# A nanobody against a Limnobacter C40 peptidase

An arginine near the end of a helix, followed by two histidines and a glutamate, marks this site on a C40 family peptidase from Limnobacter. Arginine offers a binder both a positive charge and a long hydrocarbon stem to lean against. All structures and binding effects described here were computed, and none was measured.

Target sequence, possibly a single domain: MTYWAIQYLNKPWVSGGVGPDAFDCWGFVRYIKRHHEGVELPVIAVDGNDPRAVLKAFRQHPELQRYEVLEKNPQPGDVVLMKHSKHPTHCGVWIDADGGGVLHCAQGSGVVFQTLHSLKATGWAGVLFYRLKPEFQKA

Starting nanobody: EVKLVESGGGLVQPGGSLRLSCAASGSTSGLIIMGWYRQTPGKQRDLVADILSSGSPAYGDSVKGRFTISRDNTKNTVYLQMNSLKPEDTAVYYCYGRARNRLAYWGQGTQVTVSS

Folding the sequences together gives this model.
């Protein structure tokens, strides 16, 4: 991992964290998309410490029409939603480091990078990739 | 390599106004975001305001309605108009900028002091 991503590794998880020094899961994704890609993710009116509720609200947001949802073939910049069972409870950003993987901020571990293999090994049963459609990719 | 130079800080009475400027020089093509963070001793840096090259601004909650950020892409300069200043706005204000998938560049900081 040669990149800009190294500066974030091991930054701590804090409930409500929006950066640059500490993040929660959604706060990290929004920070990366704005600061590294110039993309403003939707404002989520449902707040707080419940990532399941935040990610549910994101998936139901009207601006999601600007996004393609995929189960395979991730690309750098995809928002990755991760689930143990039915509902996503965690999120990150796909980056091209080390053949590809998810950069995310988790309670207890802070910012880490994991491949899909590592995610499955740590219990994440499924992932979804949310990709901004080409016509909306200008900053 | 980008160099950021702040100006416009100083001492002002409560209710007063200041305008900060930050000029970027060097390899400034591709700066997608510029903005301002502030820090008081012993605390983490707080977002004051930032602005994308598209002109889309964001503000910290404590400054909404009082501060306005703007950006002149032809001069690679960002401006922060600070109105209705309060003692709690006292801090060192740091300019920052970032290109796509790069480390952030930070200015040296300028002191803003709001005191009667």

Numbering is sequential along each chain and follows no antibody scheme. In the starting model, the nanobody's Asp50 formed a salt bridge with that arginine, target Arg34. CDR1 lay along the helix end, and CDR3 reached target Trp4. Each mutant was made from the best design so far, the parent, and compared with it.

## 1. Ile32→Lys

Ile32→Lys, in CDR1, was predicted to be damaging. The isoleucine had rested against target His36 and Glu37, whereas the mutant could not be placed on the target with confidence. A nearby glutamate might seem to invite a positive charge, but the result suggested that nonpolar contact mattered more here.

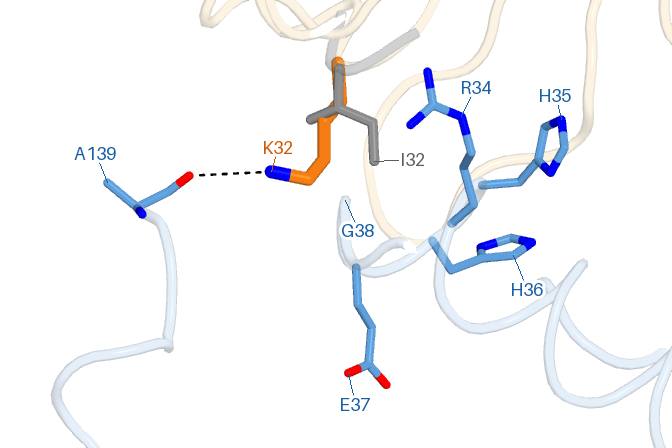
Ile32→Lys near target Arg34 to Gly38 and Ala139, with the old side chain gray, the new one orange and target residues blue. Only one of the repeated predictions is pictured each time, with dashes for its possible hydrogen bonds; the text goes by what most predictions agree on, which may be fewer bonds.

## 2. Pro57→Ala

In CDR2, Pro57→Ala was predicted to be tolerated. Proline and alanine both only grazed target Arg34, so the proline ring apparently contributed little. The parent was kept.

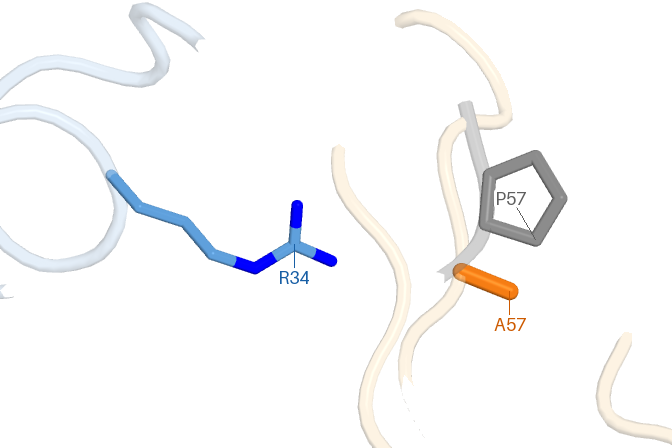
Pro57→Ala beside target Arg34.

## 3. Ile33→Ser and Ala58→Gln

Predicted affinity decreased with Ile33→Ser in CDR1 and Ala58→Gln in CDR2. Ile33 had covered target Arg34 and His35; serine offered a hydrogen bond to His35 instead. Gln58 made fuller contact with Arg34 than alanine had, but CDR3 lost its hydrogen bonds to the backbone of target His36 and Glu37. Removing nonpolar bulk at 33 was a plausible cause, although neither substitution was tested alone.

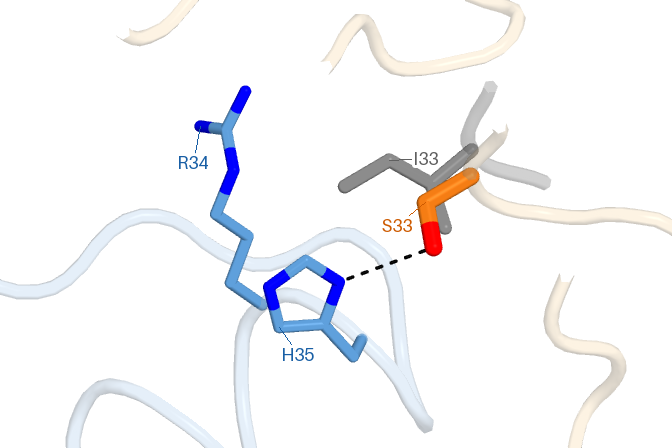
Ile33→Ser with target Arg34 and His35.

## 4. Asn101→Lys and Arg102→Ser

The CDR3 pair Asn101→Lys and Arg102→Ser was predicted to be advantageous, and this mutant became the parent. Lys101 kept the contact with target Trp4, whose ring can accommodate a lysine's long stem, but gave up asparagine's backbone hydrogen bond to target His36. Where Arg102 had merely brushed the surface, Ser102 bonded through its backbone to target Gln7. The nanobody's Arg98 also gained a hydrogen bond to Gln7. The loop may have settled more closely, though this comparison could not divide the credit.

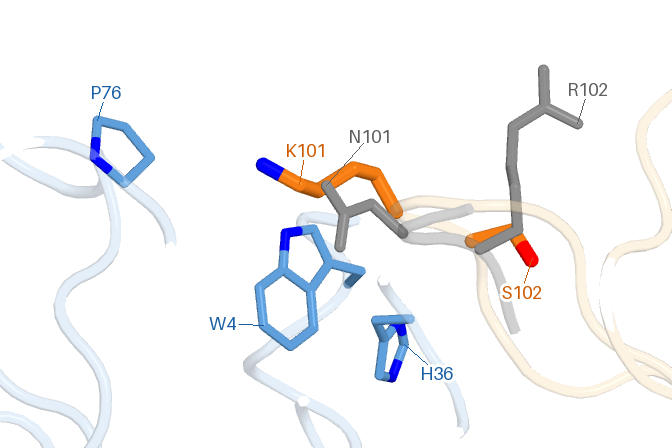
Asn101→Lys and Arg102→Ser with target Trp4, His36 and Pro76.

## 5. Leu52→Ala

Leu52→Ala, in CDR2, gave a mutant expected to be a weaker binder. Leucine had lain across target Arg34 and Gly38, while alanine scarcely reached the arginine. The nanobody's Arg100 also lost its hydrogen bond to the backbone of target Glu37. Leucine's length probably served to cover the arginine stem and steady the neighbouring contacts.

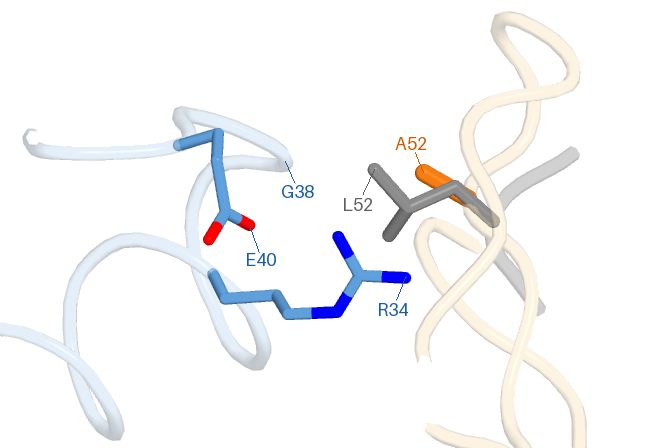
Leu52→Ala with target Arg34, Gly38 and Glu40.

## 6. Ile51→Tyr and Leu52→Tyr

With Ile51→Tyr and Leu52→Tyr together in CDR2, predicted affinity decreased sharply. Ile51 had been marginal to target Arg34, and Leu52 had fitted against Arg34 and Gly38. No reliable complex emerged for the mutant. Adjacent aromatic rings may have crowded the interface or distorted the loop, but either tyrosine could have been responsible.

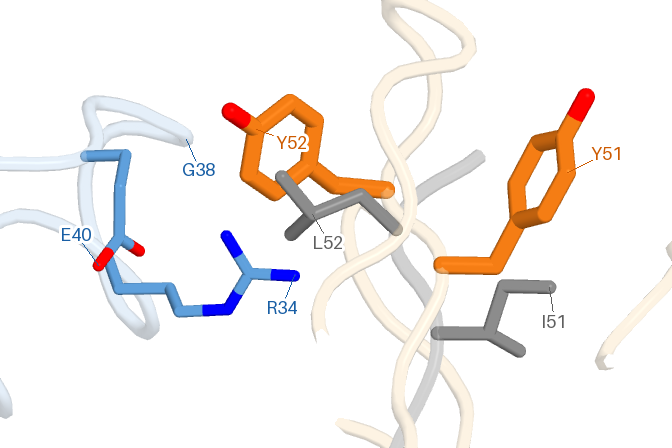
Ile51→Tyr and Leu52→Tyr with target Arg34, Gly38 and Glu40.

## 7. Ser54→Gln

Ser54→Gln, also in CDR2, left predicted affinity about the same. Serine had skimmed target Lys138, and the longer glutamine formed a hydrogen bond to the backbone of target Gly38. Elsewhere, the nanobody's Lys101 gained a salt bridge to target Asp96, while its Arg98 lost a bond to target Tyr8. Exposed polar contacts compete with water and often yield little. The substitution was not retained.

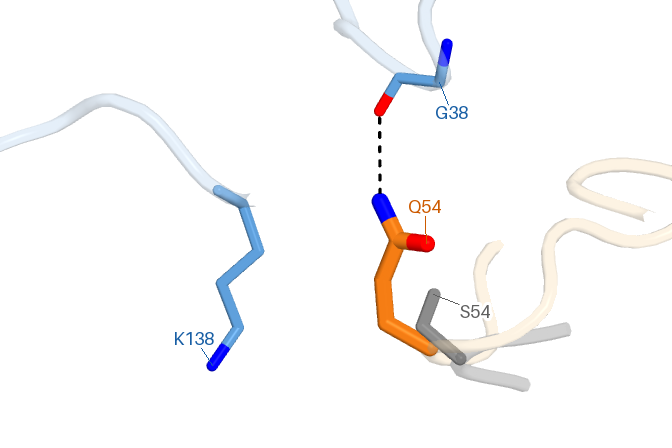
Ser54→Gln with target Gly38 and Lys138.

## 8. Ile32→Leu

Predicted affinity increased with Ile32→Leu in CDR1, which was carried forward. Leucine preserved the contacts with target His36 and Glu37 and extended them to Gly38. The two side chains are equal in size, but leucine branches farther from the backbone, which probably suited the shape of the helix end better.

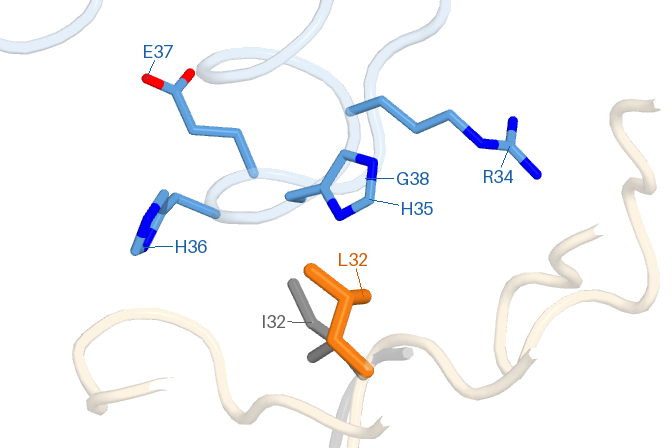
Ile32→Leu with target Arg34 to Gly38.

## 9. Tyr96→Lys and Leu103→Arg

Tyr96→Lys and Leu103→Arg, both in CDR3, were predicted to be severely damaging. Tyr96 had leaned on target His35 and made hydrogen bonds to it and to target Tyr31, while Leu103 had rested on target Gln7. Neither replacement held a stable contact. The nanobody's Ile33 also left target Arg34, and framework contacts with target Pro20 and Asp21 disappeared. Putting charges in place of two largely nonpolar side chains seemed to unseat the whole face, though their shares were unresolved.

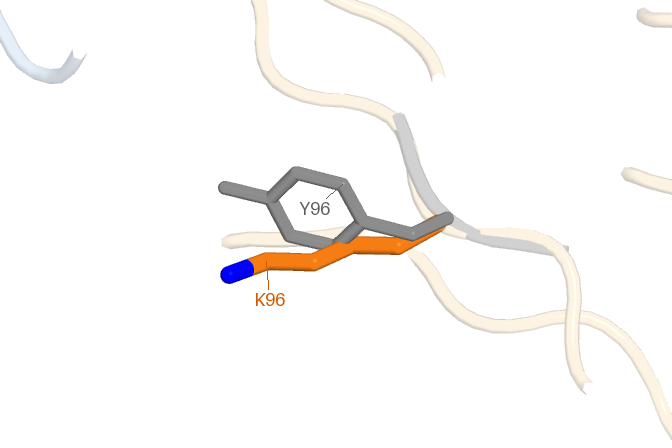
Tyr96→Lys with the old binder laid onto the new pose, and no target residue close enough to draw.

## 10. Arg98→Tyr

The CDR3 mutant Arg98→Tyr was expected to be a much weaker binder. Arginine had stretched over target His35 and His36, with hydrogen bonds to target Gln7, Tyr8 and Tyr31. With tyrosine, the nanobody's placement became uncertain. A broad, rigid ring may not have fitted where a flexible chain could thread through.

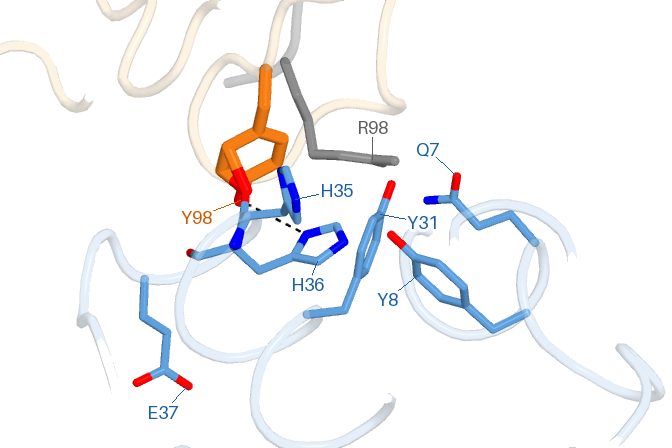
Arg98→Tyr with target Gln7, Tyr8, Tyr31 and His35 to Glu37.

## 11. Leu32→Lys

In CDR1, Leu32→Lys lowered predicted affinity. Lysine abandoned leucine's contacts with target His36, Glu37 and Gly38, and only brushed target Ala139. The nanobody's Tyr96 and Arg98 both lost hydrogen bonds to target Tyr31, and the backbone bond to His36 shifted from its Arg100 to Lys101. As in the first mutant, a charged side chain appeared to be a poor replacement for an aliphatic one here.

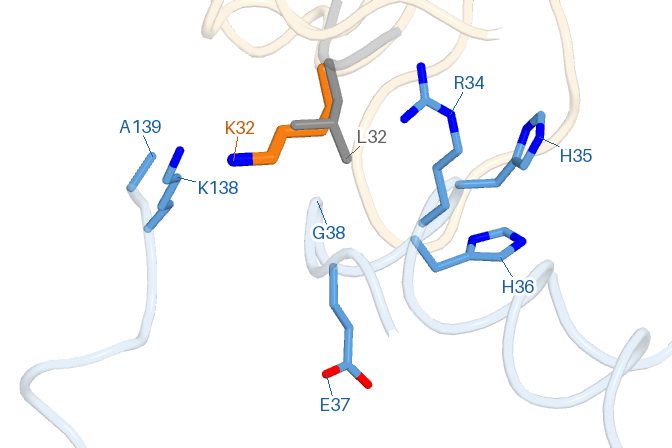
Leu32→Lys with target Arg34 to Gly38, Lys138 and Ala139.

## 12. Leu32→Asn and Lys101→Gly

Combining Leu32→Asn in CDR1 with Lys101→Gly in CDR3 was predicted to be highly damaging. Asparagine kept only glancing contact with the helix end that leucine had covered. Glycine made a backbone hydrogen bond to target His36 but had no side chain to lay against target Trp4. New framework contacts with target Gly19 and Asp21 did not compensate. Lost packing at either position, or a floppier CDR3, could have accounted for the result.

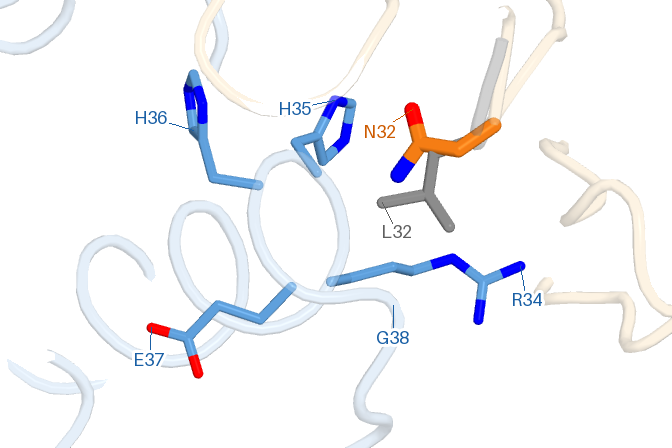
Leu32→Asn with target Arg34 to Gly38.

## 13. Ile51→Glu

Ile51→Glu, in CDR2, was predicted to be tolerated, and the parent stayed unchanged. Like isoleucine, glutamate made only slight contact with target Arg34, and no salt bridge formed. The side chain was probably not positioned to exploit the opposite charge.

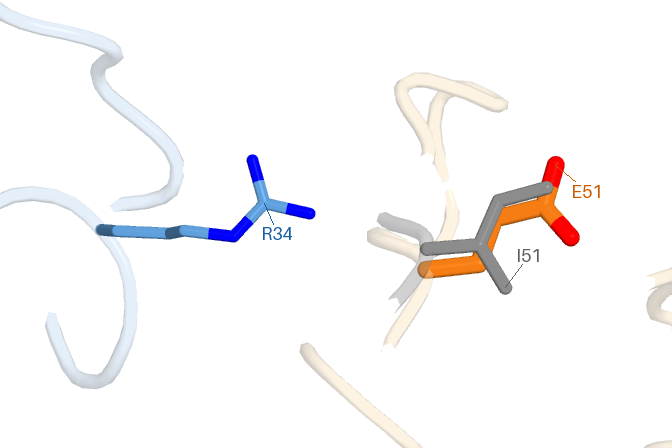
Ile51→Glu beside target Arg34.

## 14. Ser102→Arg

Restoring the original CDR3 residue with Ser102→Arg decreased predicted affinity. The backbone hydrogen bond to target Gln7 survived, so it did not require serine. However, the nanobody's Arg100 lost both its packing and its backbone bond with target His36, which bonded to Lys101 instead. The smaller serine apparently helped its neighbours sit well, suggesting that it contributed to the fourth mutant's gain.

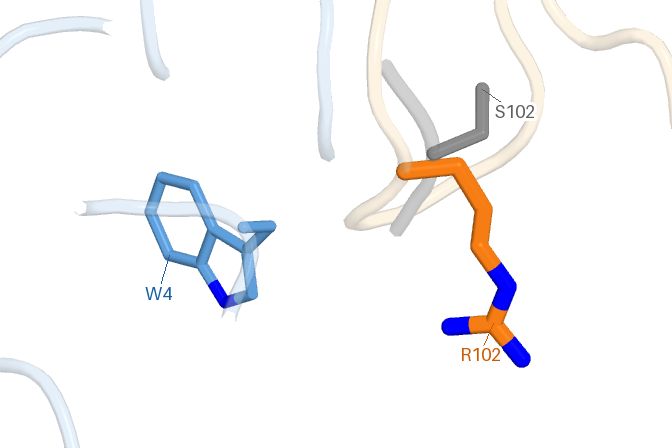
Ser102→Arg near target Trp4.

## 15. Gly30→Ser

Gly30→Ser made no appreciable difference to predicted affinity and was not kept. Neither residue held a lasting contact with the target, so this part of CDR1 seemed to lie outside the interface.

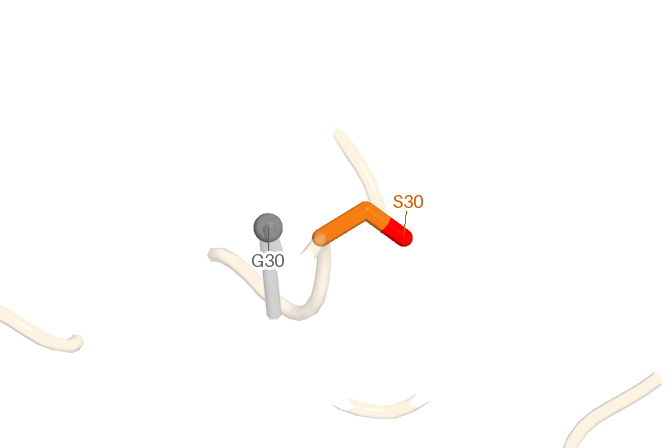
Gly30→Ser, with no target residue close enough to draw.

## 16. Leu52→Gln and Tyr96→Gln

A weaker binder was expected from Leu52→Gln in CDR2 together with Tyr96→Gln in CDR3. Gln52 still reached target Arg34 and Gly38, as leucine had. Gln96, however, only grazed target Tyr31 and His35, losing tyrosine's hydrogen bonds and ring contact. The contacts pointed toward position 96, but a cost from added polarity at 52 could not be excluded.

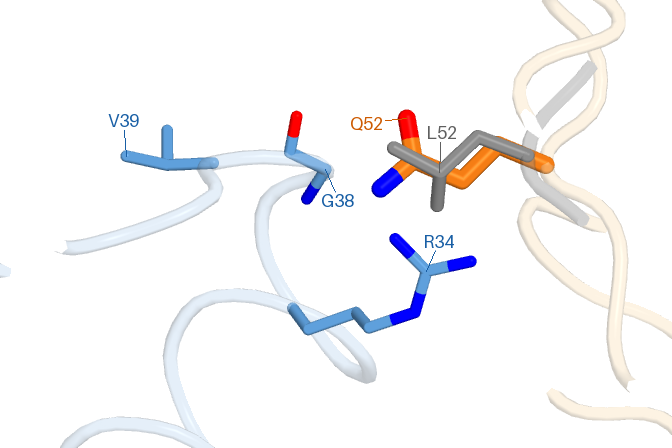
Leu52→Gln with target Arg34, Gly38 and Val39.

## 17. Arg98→Thr

Arg98→Thr, in CDR3, was predicted to be advantageous and was retained. Threonine gave up arginine's hydrogen bonds to target Gln7, Tyr8 and Tyr31, and only lightly touched target His35 and His36. Framework Arg45 gained packing against target Asp21, while the nanobody's Tyr96 lost its hydrogen bond to His35. These contacts did not readily explain the gain. A compact residue may have relieved crowding or avoided the cost of burying a charge; crowding would also fit the tyrosine result.

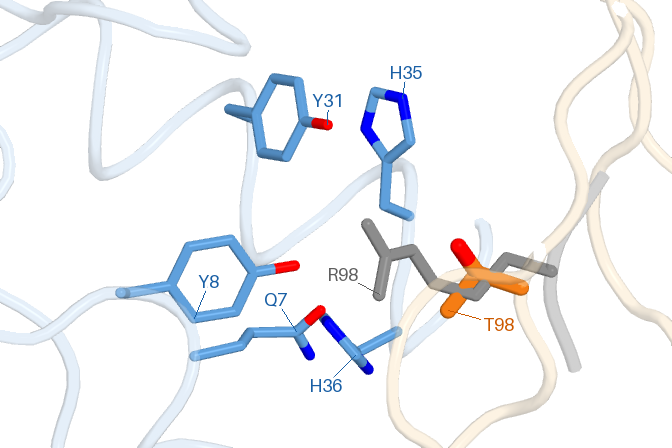
Arg98→Thr with target Gln7, Tyr8, Tyr31, His35 and His36.

## What this target wants from a binder

The best design carried Ile32→Leu, Arg98→Thr, Asn101→Lys and Arg102→Ser. It was expected to be a much stronger binder than the starting nanobody, and its interface was modelled with confidence.

Final nanobody: EVKLVESGGGLVQPGGSLRLSCAASGSTSGLLIMGWYRQTPGKQRDLVADILSSGSPAYGDSVKGRFTISRDNTKNTVYLQMNSLKPEDTAVYYCYGTARKSLAYWGQGTQVTVSS

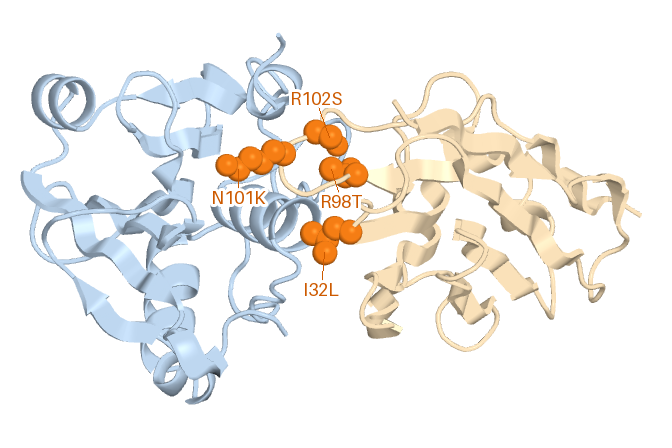
The final complex, with the target pale blue, the binder pale orange and side chains that differ from the start as orange spheres.

The predictions favored aliphatic cover over target Arg34 to Gly38, supplied by leucines at nanobody positions 32 and 52 and probably isoleucine at 33. They also favored keeping Tyr96 against target Tyr31 and His35, although it was only replaced in double mutants. In CDR3, small polar residues were preferred at 98 and 102, alongside Lys101 on target Trp4 and Leu103 on target Thr2 and Gln7.

The final model also used the nanobody's Asp50 to pair with target Arg34, its Arg100 to bond with target His36 and Glu37, and its framework Tyr37, Gln44, Arg45 and Trp106 to meet target Pro20 and Asp21. None of these nanobody residues was varied. The substitutions tried singly at 30, 51, 54 and 57 mattered little.

The predictions argued against lysine at 32, alanine at 52, tyrosine at 98 and arginine at 102, and against paired tyrosines at 51 and 52 or paired positive charges at 96 and 103. Overall, they favored side chains that fitted the helix end over those that simply added hydrogen bonds.